# Side-chain changes in a minibinder for a Nonomuraea MarR regulator

The target is a MarR family winged helix-turn-helix transcriptional regulator from Nonomuraea. All structures and binding effects described here are predicted by computation, not measured in a laboratory.

Target sequence: MVEGLGHDEQRAWQGLLAVMLVGIPQVERTFRAYGLVHIEYGLLNTLTAGPLRLSDLATLGNVSISRLSHRVSKLVERGYVRLRPDENDGRASVAEITPEGRAVITAIAPDHARALREVLFDHLSPEQVAALADAMQSVGAKLGACMADDRGREGHDPIGCG

Starting design: SLKELRKILLEAMREYVKKNGFDKQSIAEASEHAYRALQLVFAFEDANGEDVSPEEKEEAYEAINEIEDELEEELEEEQQ

In silico complex, binder last:
Amino acid sequence: MVEGLGHDEQRAWQGLLAVMLVGIPQVERTFRAYGLVHIEYGLLNTLTAGPLRLSDLATLGNVSISRLSHRVSKLVERGYVRLRPDENDGRASVAEITPEGRAVITAIAPDHARALREVLFDHLSPEQVAALADAMQSVGAKLGACMADDRGREGHDPIGCG
Amino acid sequence: SLKELRKILLEAMREYVKKNGFDKQSIAEASEHAYRALQLVFAFEDANGEDVSPEEKEEAYEAINEIEDELEEELEEEQQ
């Protein structure tokens, strides 16, 4: 039995759990209208920033390579992703989003943003959102997750972000 | 055991598809739910010091992939 969280830490933890367990499933419902599941949205969204090796994509998403490869093949069948050999290692496959894949991500974006606002951001002041952003970036940097605005030298070695 | 796990996953995914509609979208959703449930099981086992080898985890994830493809094949056969 773990005890020792202070009052504010306990409240923050419980709020985080509510977002993860109740809020995120509501956000995920937006993908169904576009024929996607959450992992597919994440893969396509990541690929909008440029092509990636399947192995790097799996690492970045914290997804097994077999699960990632299988899901990517479904996106290829739908015309949202194409695969090509890596220029530097012909045995490695590189995934690249297609114009059709970009179109579906662009179409989802307003609905996804609305869902996130309804679950989380509409309940916060601008000052609270800014504080949350700072807090989550600090935590994410220590956990090795890729944060959208990582400018620090803490991840000098490539082990931080894939 | 892997055989028993595969049977449980198949039954769960079939129930999801039966309840939500036998189509590609529901099959993909069932697969994602199964994958998340399995990740959670492995996280609990790791926390209890019963480390599941990477090979065992991959075999389990492969079973989910195989079940998804089998359900898609069944869907295609019903549409002939």

The 80-residue binder lies against the target with its second and third helices. On helix 2, Gln25, Glu29 and Glu32 meet the target between Arg32 and Ile39, while Ser31 and Tyr35 reach target Arg67. Helix 3 runs past target Ser64, Ser66 and His70 and pairs its glutamates with target Arg67, Arg71 and Lys74.

Each candidate is built on and compared with the reference, the best design so far, which changes only where stated. Mutated positions are always the binder's.

## Polar contacts along both helices

Ser26→Asp with Glu29→Ala is disfavored by the calculation. The salt bridge to target Arg32 moves from position 29 to Asp26, and Ala29 only grazes target Val37. Binder Glu32 trades its hydrogen bonds to the backbone of target His38 and Ile39 for packing on Ile39 and a salt bridge with Arg67. Relocating the charge apparently does not make up for what is lost.

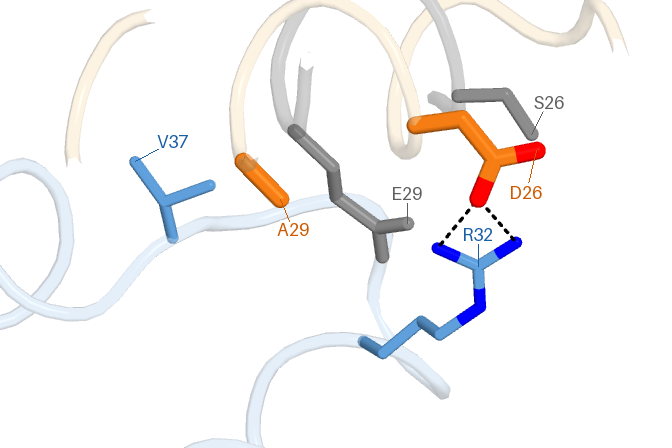
Glu29→Ala and Ser26→Asp near target Arg32 and Val37, with old side chains gray, new ones orange and target residues blue. These views use one predicted model apiece and draw its polar contacts as dashes; the discussion ignores those that don't recur across predictions.

The calculation strongly disfavors Asn65→Phe with Glu68→Leu, and yields no reliable binding mode. In the reference, Asn65 hydrogen-bonds to target Arg67, His70 and the Ser66 backbone, and Glu68 forms salt bridges with target Arg67 and Arg71. Hydrophobic side chains can supply neither interaction, which probably explains the result.

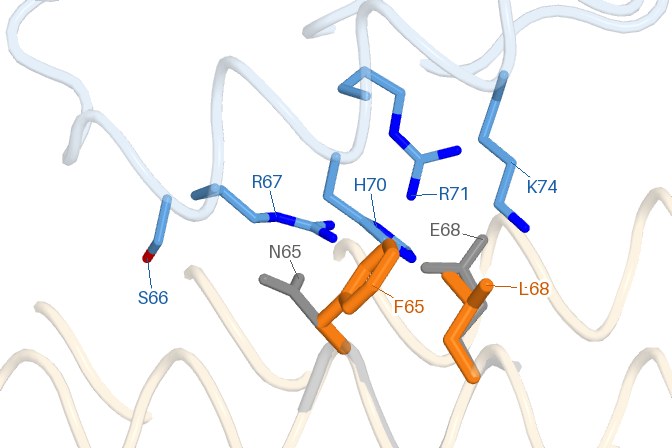
Asn65→Phe and Glu68→Leu, overlaid on the earlier design's pose, with target Ser66, Arg67, His70, Arg71 and Lys74.

Glu29→Asp with Ser31→Ala is disfavored, and its placement is also uncertain. Aspartate keeps the charge that paired with target Arg32 but has less reach, while alanine lacks the hydroxyl that bonded to target Arg67. Either could contribute.

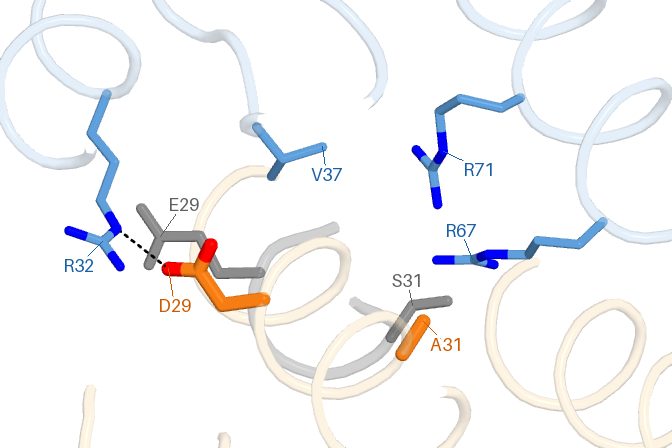
Glu29→Asp and Ser31→Ala with target Arg32, Val37, Arg67 and Arg71.

Glu59→Ala with Glu62→Arg is favored by the calculation and becomes the reference. Position 59 has no persistent target contact in either form, and Arg62 only brushes target Ser66, against which Glu62 packed. These contacts do not explain the gain.

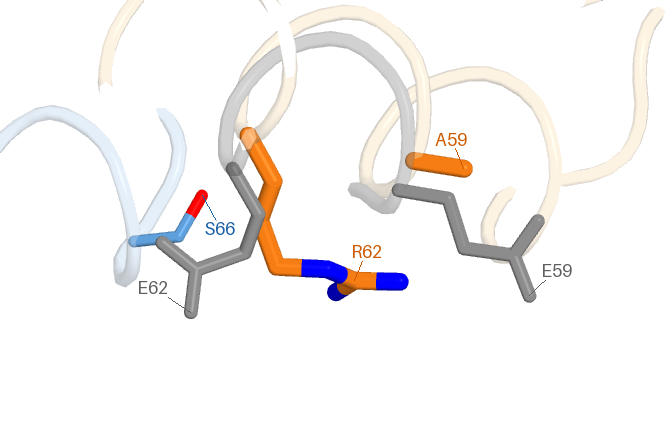
Glu62→Arg and Glu59→Ala near target Ser66.

## The Arg32–Val37 patch and the outer contacts of helix 3

For Gln25→Asn with Glu29→Gly, the calculation is unfavorable. Asn25 still rests on target Arg32 and Gly35, but hydrogen-bonds to the backbone of Arg32 instead of Leu36. Gly29 gives up the Arg32 salt bridge and most of the packing on target Val37, and glycine may also loosen the helix.

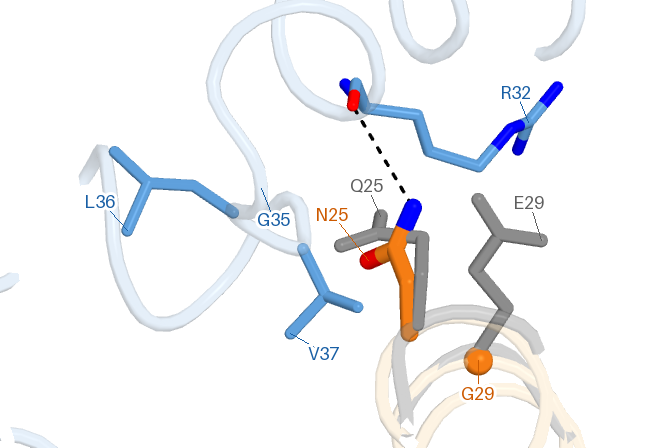
Gln25→Asn and Glu29→Gly with target Arg32, Gly35, Leu36 and Val37.

Gln25→Glu with Glu72→Asp is disfavored. Glu25 keeps its packing but, lacking an amide donor, loses the hydrogen bond to the target Leu36 backbone. Asp72 retains the salt bridge to target Lys74 and no longer sits close to the like-charged target Glu77. Elsewhere, binder Asp23 pairs with target Arg32 and binder Ala28 packs on target Val37. A charge left without a partner at position 25 is one possible cost.

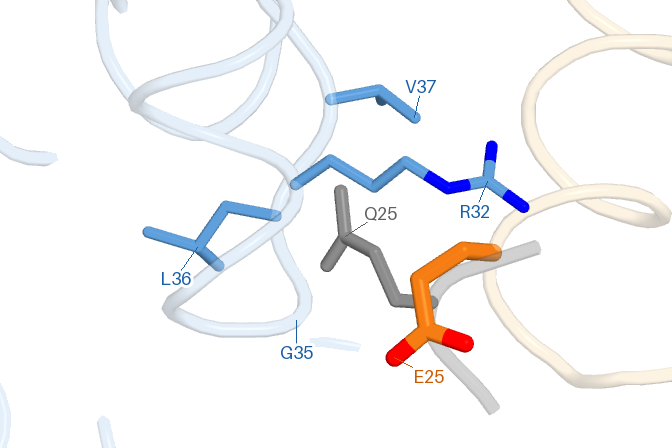
Gln25→Glu with target Arg32, Gly35, Leu36 and Val37.

Glu29→Asp with Glu58→Tyr is heavily disfavored, leaving no dependable model of the complex. The pair shortens the side chain that met target Arg32 and Val37 and puts a bulky ring where Glu58 hydrogen-bonded to target Ser66. Both candidates carrying Asp29 lack a well-defined placement, which casts suspicion on it without isolating it.

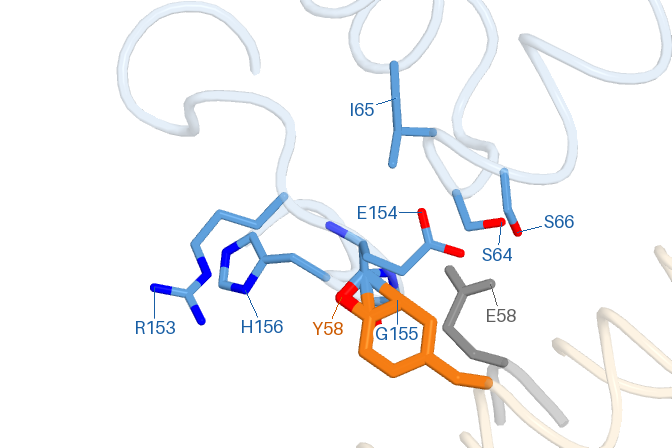
Glu58→Tyr with target Ser64, Ile65, Ser66 and Arg153 through His156.

## The center, around target Ile39, Ser64 and Arg67

The calculation disfavors Glu32→Met with Tyr61→Trp. In the current reference, binder Glu32 packs on target Ile39, close to the like-charged target Glu28. Methionine removes that charge but makes only glancing contacts. Trp61 packs on target Ser64 as tyrosine did, while binder Asn65 loses its hydrogen bond to target Arg67. The more hydrophobic pair seems to fit less well.

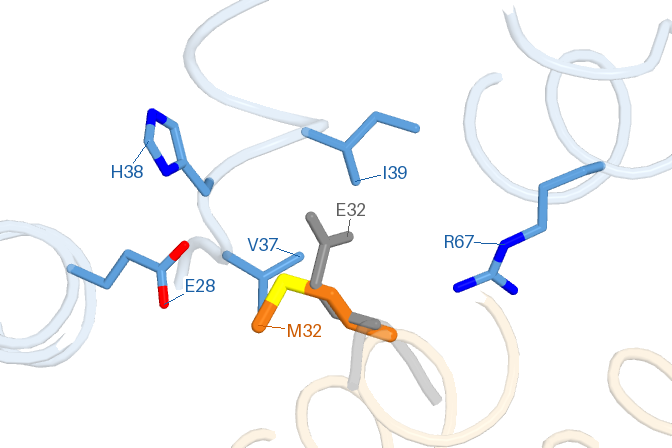
Glu32→Met with target Glu28, Val37, His38, Ile39 and Arg67.

Glu32→Gln with Tyr35→Arg is disfavored by a wide margin, and the binder cannot be placed with confidence. Tyr35 packed on target Val63 and Arg67 and hydrogen-bonded to the target Ser64 backbone. Replacing its ring with a cation while neutralizing position 32 plausibly causes repulsion from Arg67.

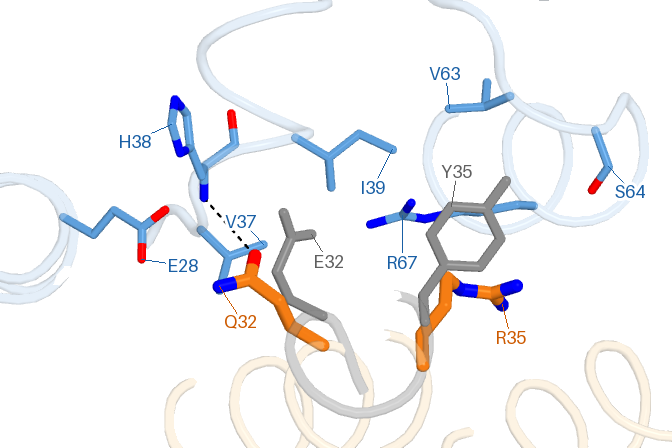
Glu32→Gln and Tyr35→Arg with target Glu28, Val37, His38, Ile39, Val63, Ser64 and Arg67.

## Packing along helix 2 and its neighbors

Gln25→Val with Ser31→Gly is favored, and both mutations enter the reference. Val25 packs on target Arg32 and Gly35 without the hydrogen bond to Leu36, and Gly31 gives up serine's hydrogen bonds to target Arg67. New packing appears between binder Ala28 and target Val37, binder Tyr35 and target Ser64, and binder Tyr61 and target Arg67. Target His70 loses a hydrogen bond from binder Asn65 and packing from binder Asp69. The smaller side chains may let the helices settle more snugly, though neither is tested alone.

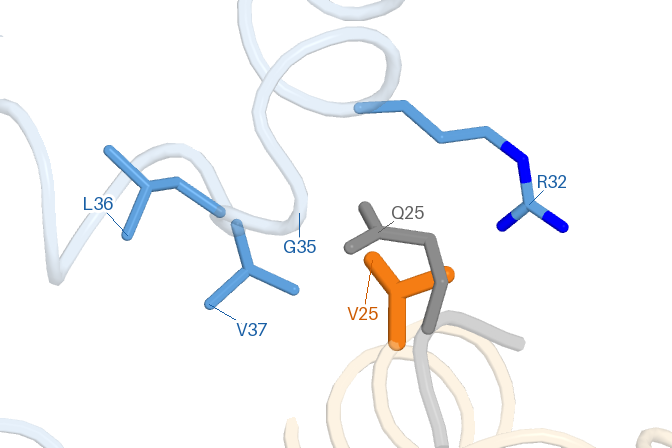
Gln25→Val with target Arg32, Gly35, Leu36 and Val37.

Glu29→Gln with Pro54→Gln leaves the calculation essentially unchanged. Gln29 exchanges the salt bridge with target Arg32 for packing on target Val37, and binder Asn65 regains its hydrogen bond to target His70. Position 54 makes no lasting contact. The charge at position 29 thus appears dispensable in this design.

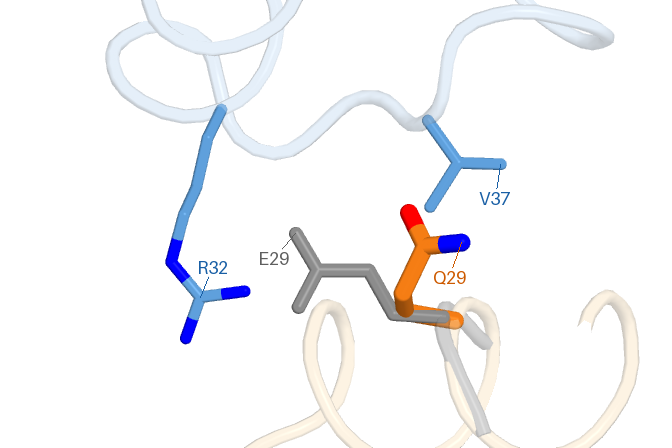
Glu29→Gln with target Arg32 and Val37.

Ala28→Gln with Glu58→Asp is strongly disfavored. Asp58 preserves the hydrogen bond to target Ser66, but Gln28 packs on target Arg71 instead of Val37, and binder Glu32 also pairs with Arg71. Binder Tyr35 and Tyr61 lose their recently gained packing on target Ser64 and Arg67, respectively. This suggests that the larger residue at position 28 displaces the helix, although Asp58 may share the cost.

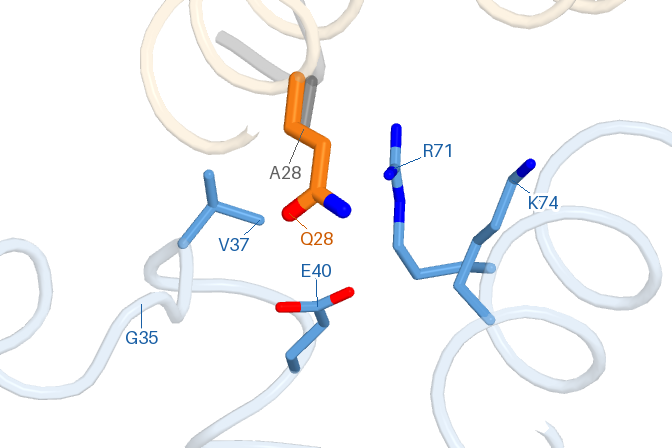
Ala28→Gln with target Gly35, Val37, Glu40, Arg71 and Lys74.

With Ile64→Val and Glu72→Asp, the calculation prefers the reference. Position 64 skims target Arg67 in both forms, and Asp72 keeps the salt bridge to target Lys74. Binder Glu32 gains a salt bridge with target Arg71, while binder Tyr61 loses its packing on Arg67. That loss may matter, but Asp72 is also common to two disfavored candidates.

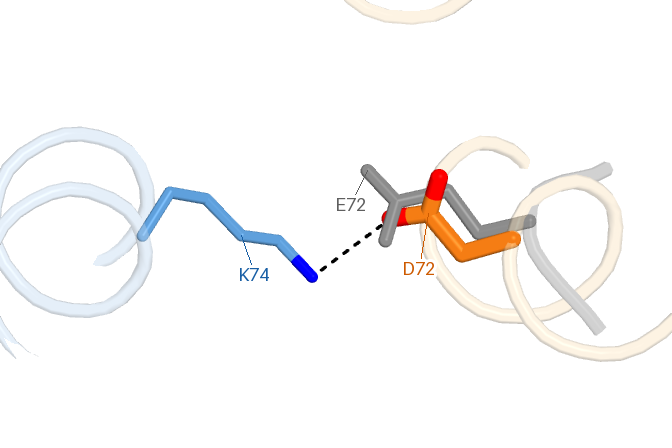
Glu72→Asp with target Lys74.

Glu29→Gln with Val41→Lys is favored by the calculation and is carried forward as the reference. Gln29 again packs on target Val37 in place of the Arg32 salt bridge, and position 41 has no stable target contact before or after. Because Gln29 was neutral alongside Gln54, Lys41 may contribute indirectly, but the contacts do not show how.

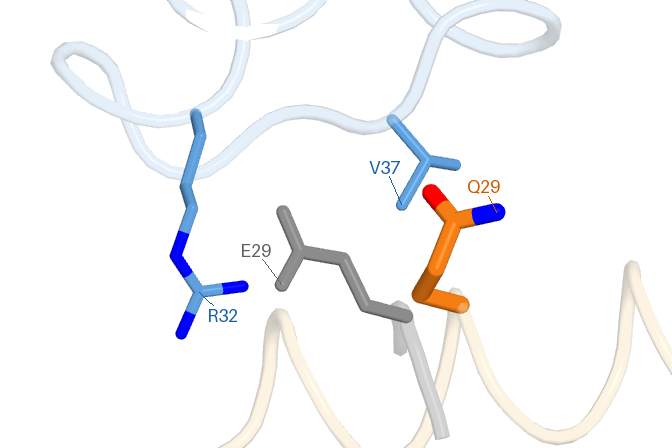
Glu29→Gln beside target Arg32 and Val37.

## The binder's periphery

Glu45→Met with Pro54→Gln is neither favored nor disfavored. Neither position, in helix 2 or helix 3, engages the target consistently in either form.

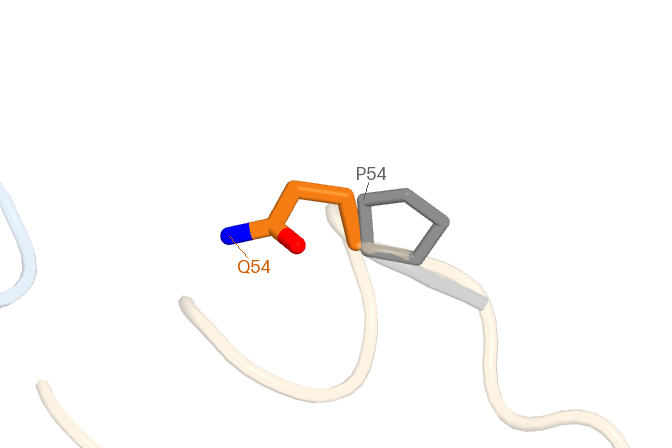
Pro54→Gln, with no target residue close enough to draw.

The calculation is indifferent to Pro54→Gln with Glu76→Lys. Both lie in helix 3 without sustained target contacts, so the reversed charge has no regular partner there.

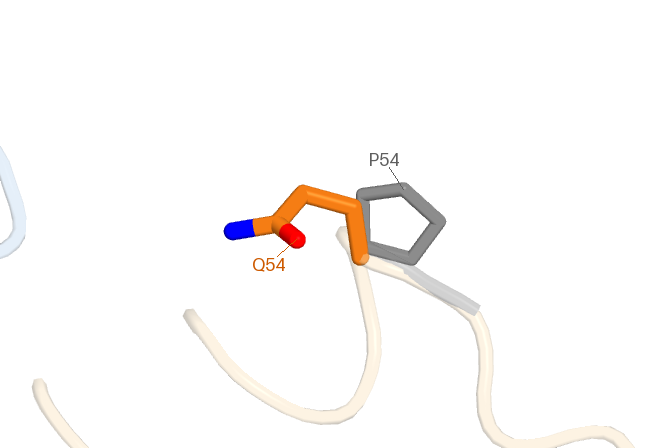
Pro54→Gln, with no target residue within drawing range.

Glu11→Lys with Pro54→Gln makes no appreciable difference. Position 11, in helix 1, likewise holds no contact with the target before or after the change.

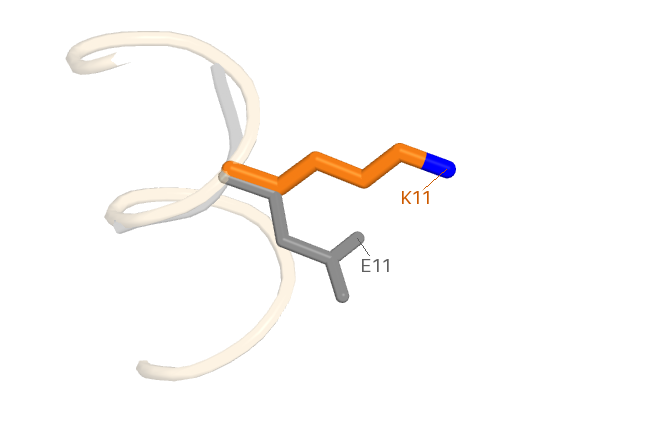
Glu11→Lys, with no target residue near enough to show.

## The resulting interface

The best design overall carries Gln25→Val, Glu29→Gln, Ser31→Gly, Val41→Lys, Glu59→Ala and Glu62→Arg. The calculation strongly favors it over the starting design and models its interface with confidence.

Final design: SLKELRKILLEAMREYVKKNGFDKVSIAQAGEHAYRALQLKFAFEDANGEDVSPEEKEAAYRAINEIEDELEEELEEEQQ

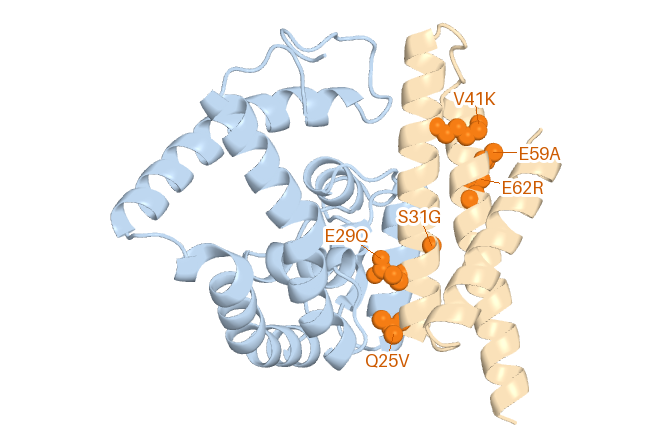
The final complex, with the target pale blue, the binder pale orange and side chains that differ from the start as orange spheres.

Because all mutations come in pairs, preferences at single positions are inferences. At the target's Arg32–Val37 patch, the predictions favor compact nonpolar residues at binder positions 25 and 28, and a side chain at 29 long enough to pack on Val37, such as glutamine. Target Arg32 finds polar partners in binder Asp23, Ser26 and the Asn20 backbone.

In the center, the favored design has glycine at binder position 31, with Glu32 packing on target Ile39 and pairing with Arg67. Binder Tyr35 and Tyr61 provide aromatic packing around target Val63, Ser64 and Arg67.

Along helix 3, the predictions favor polar and acidic side chains. Binder Glu58 hydrogen-bonds to target Ser66, and binder Asn65 to target Ser66, Arg67 and His70. Binder Glu68, Asp69 and Glu72 complement the basic strip of target Arg67, Arg71 and Lys74.

The predictions argue against making binder positions 65 and 68 hydrophobic together, placing a cation at 35, enlarging 28, or shortening 29 or 72. Replacements for Glu32 and Glu58 also appear only in disfavored candidates, whereas the changes tried at positions 11, 45, 54 and 76 have little predicted effect.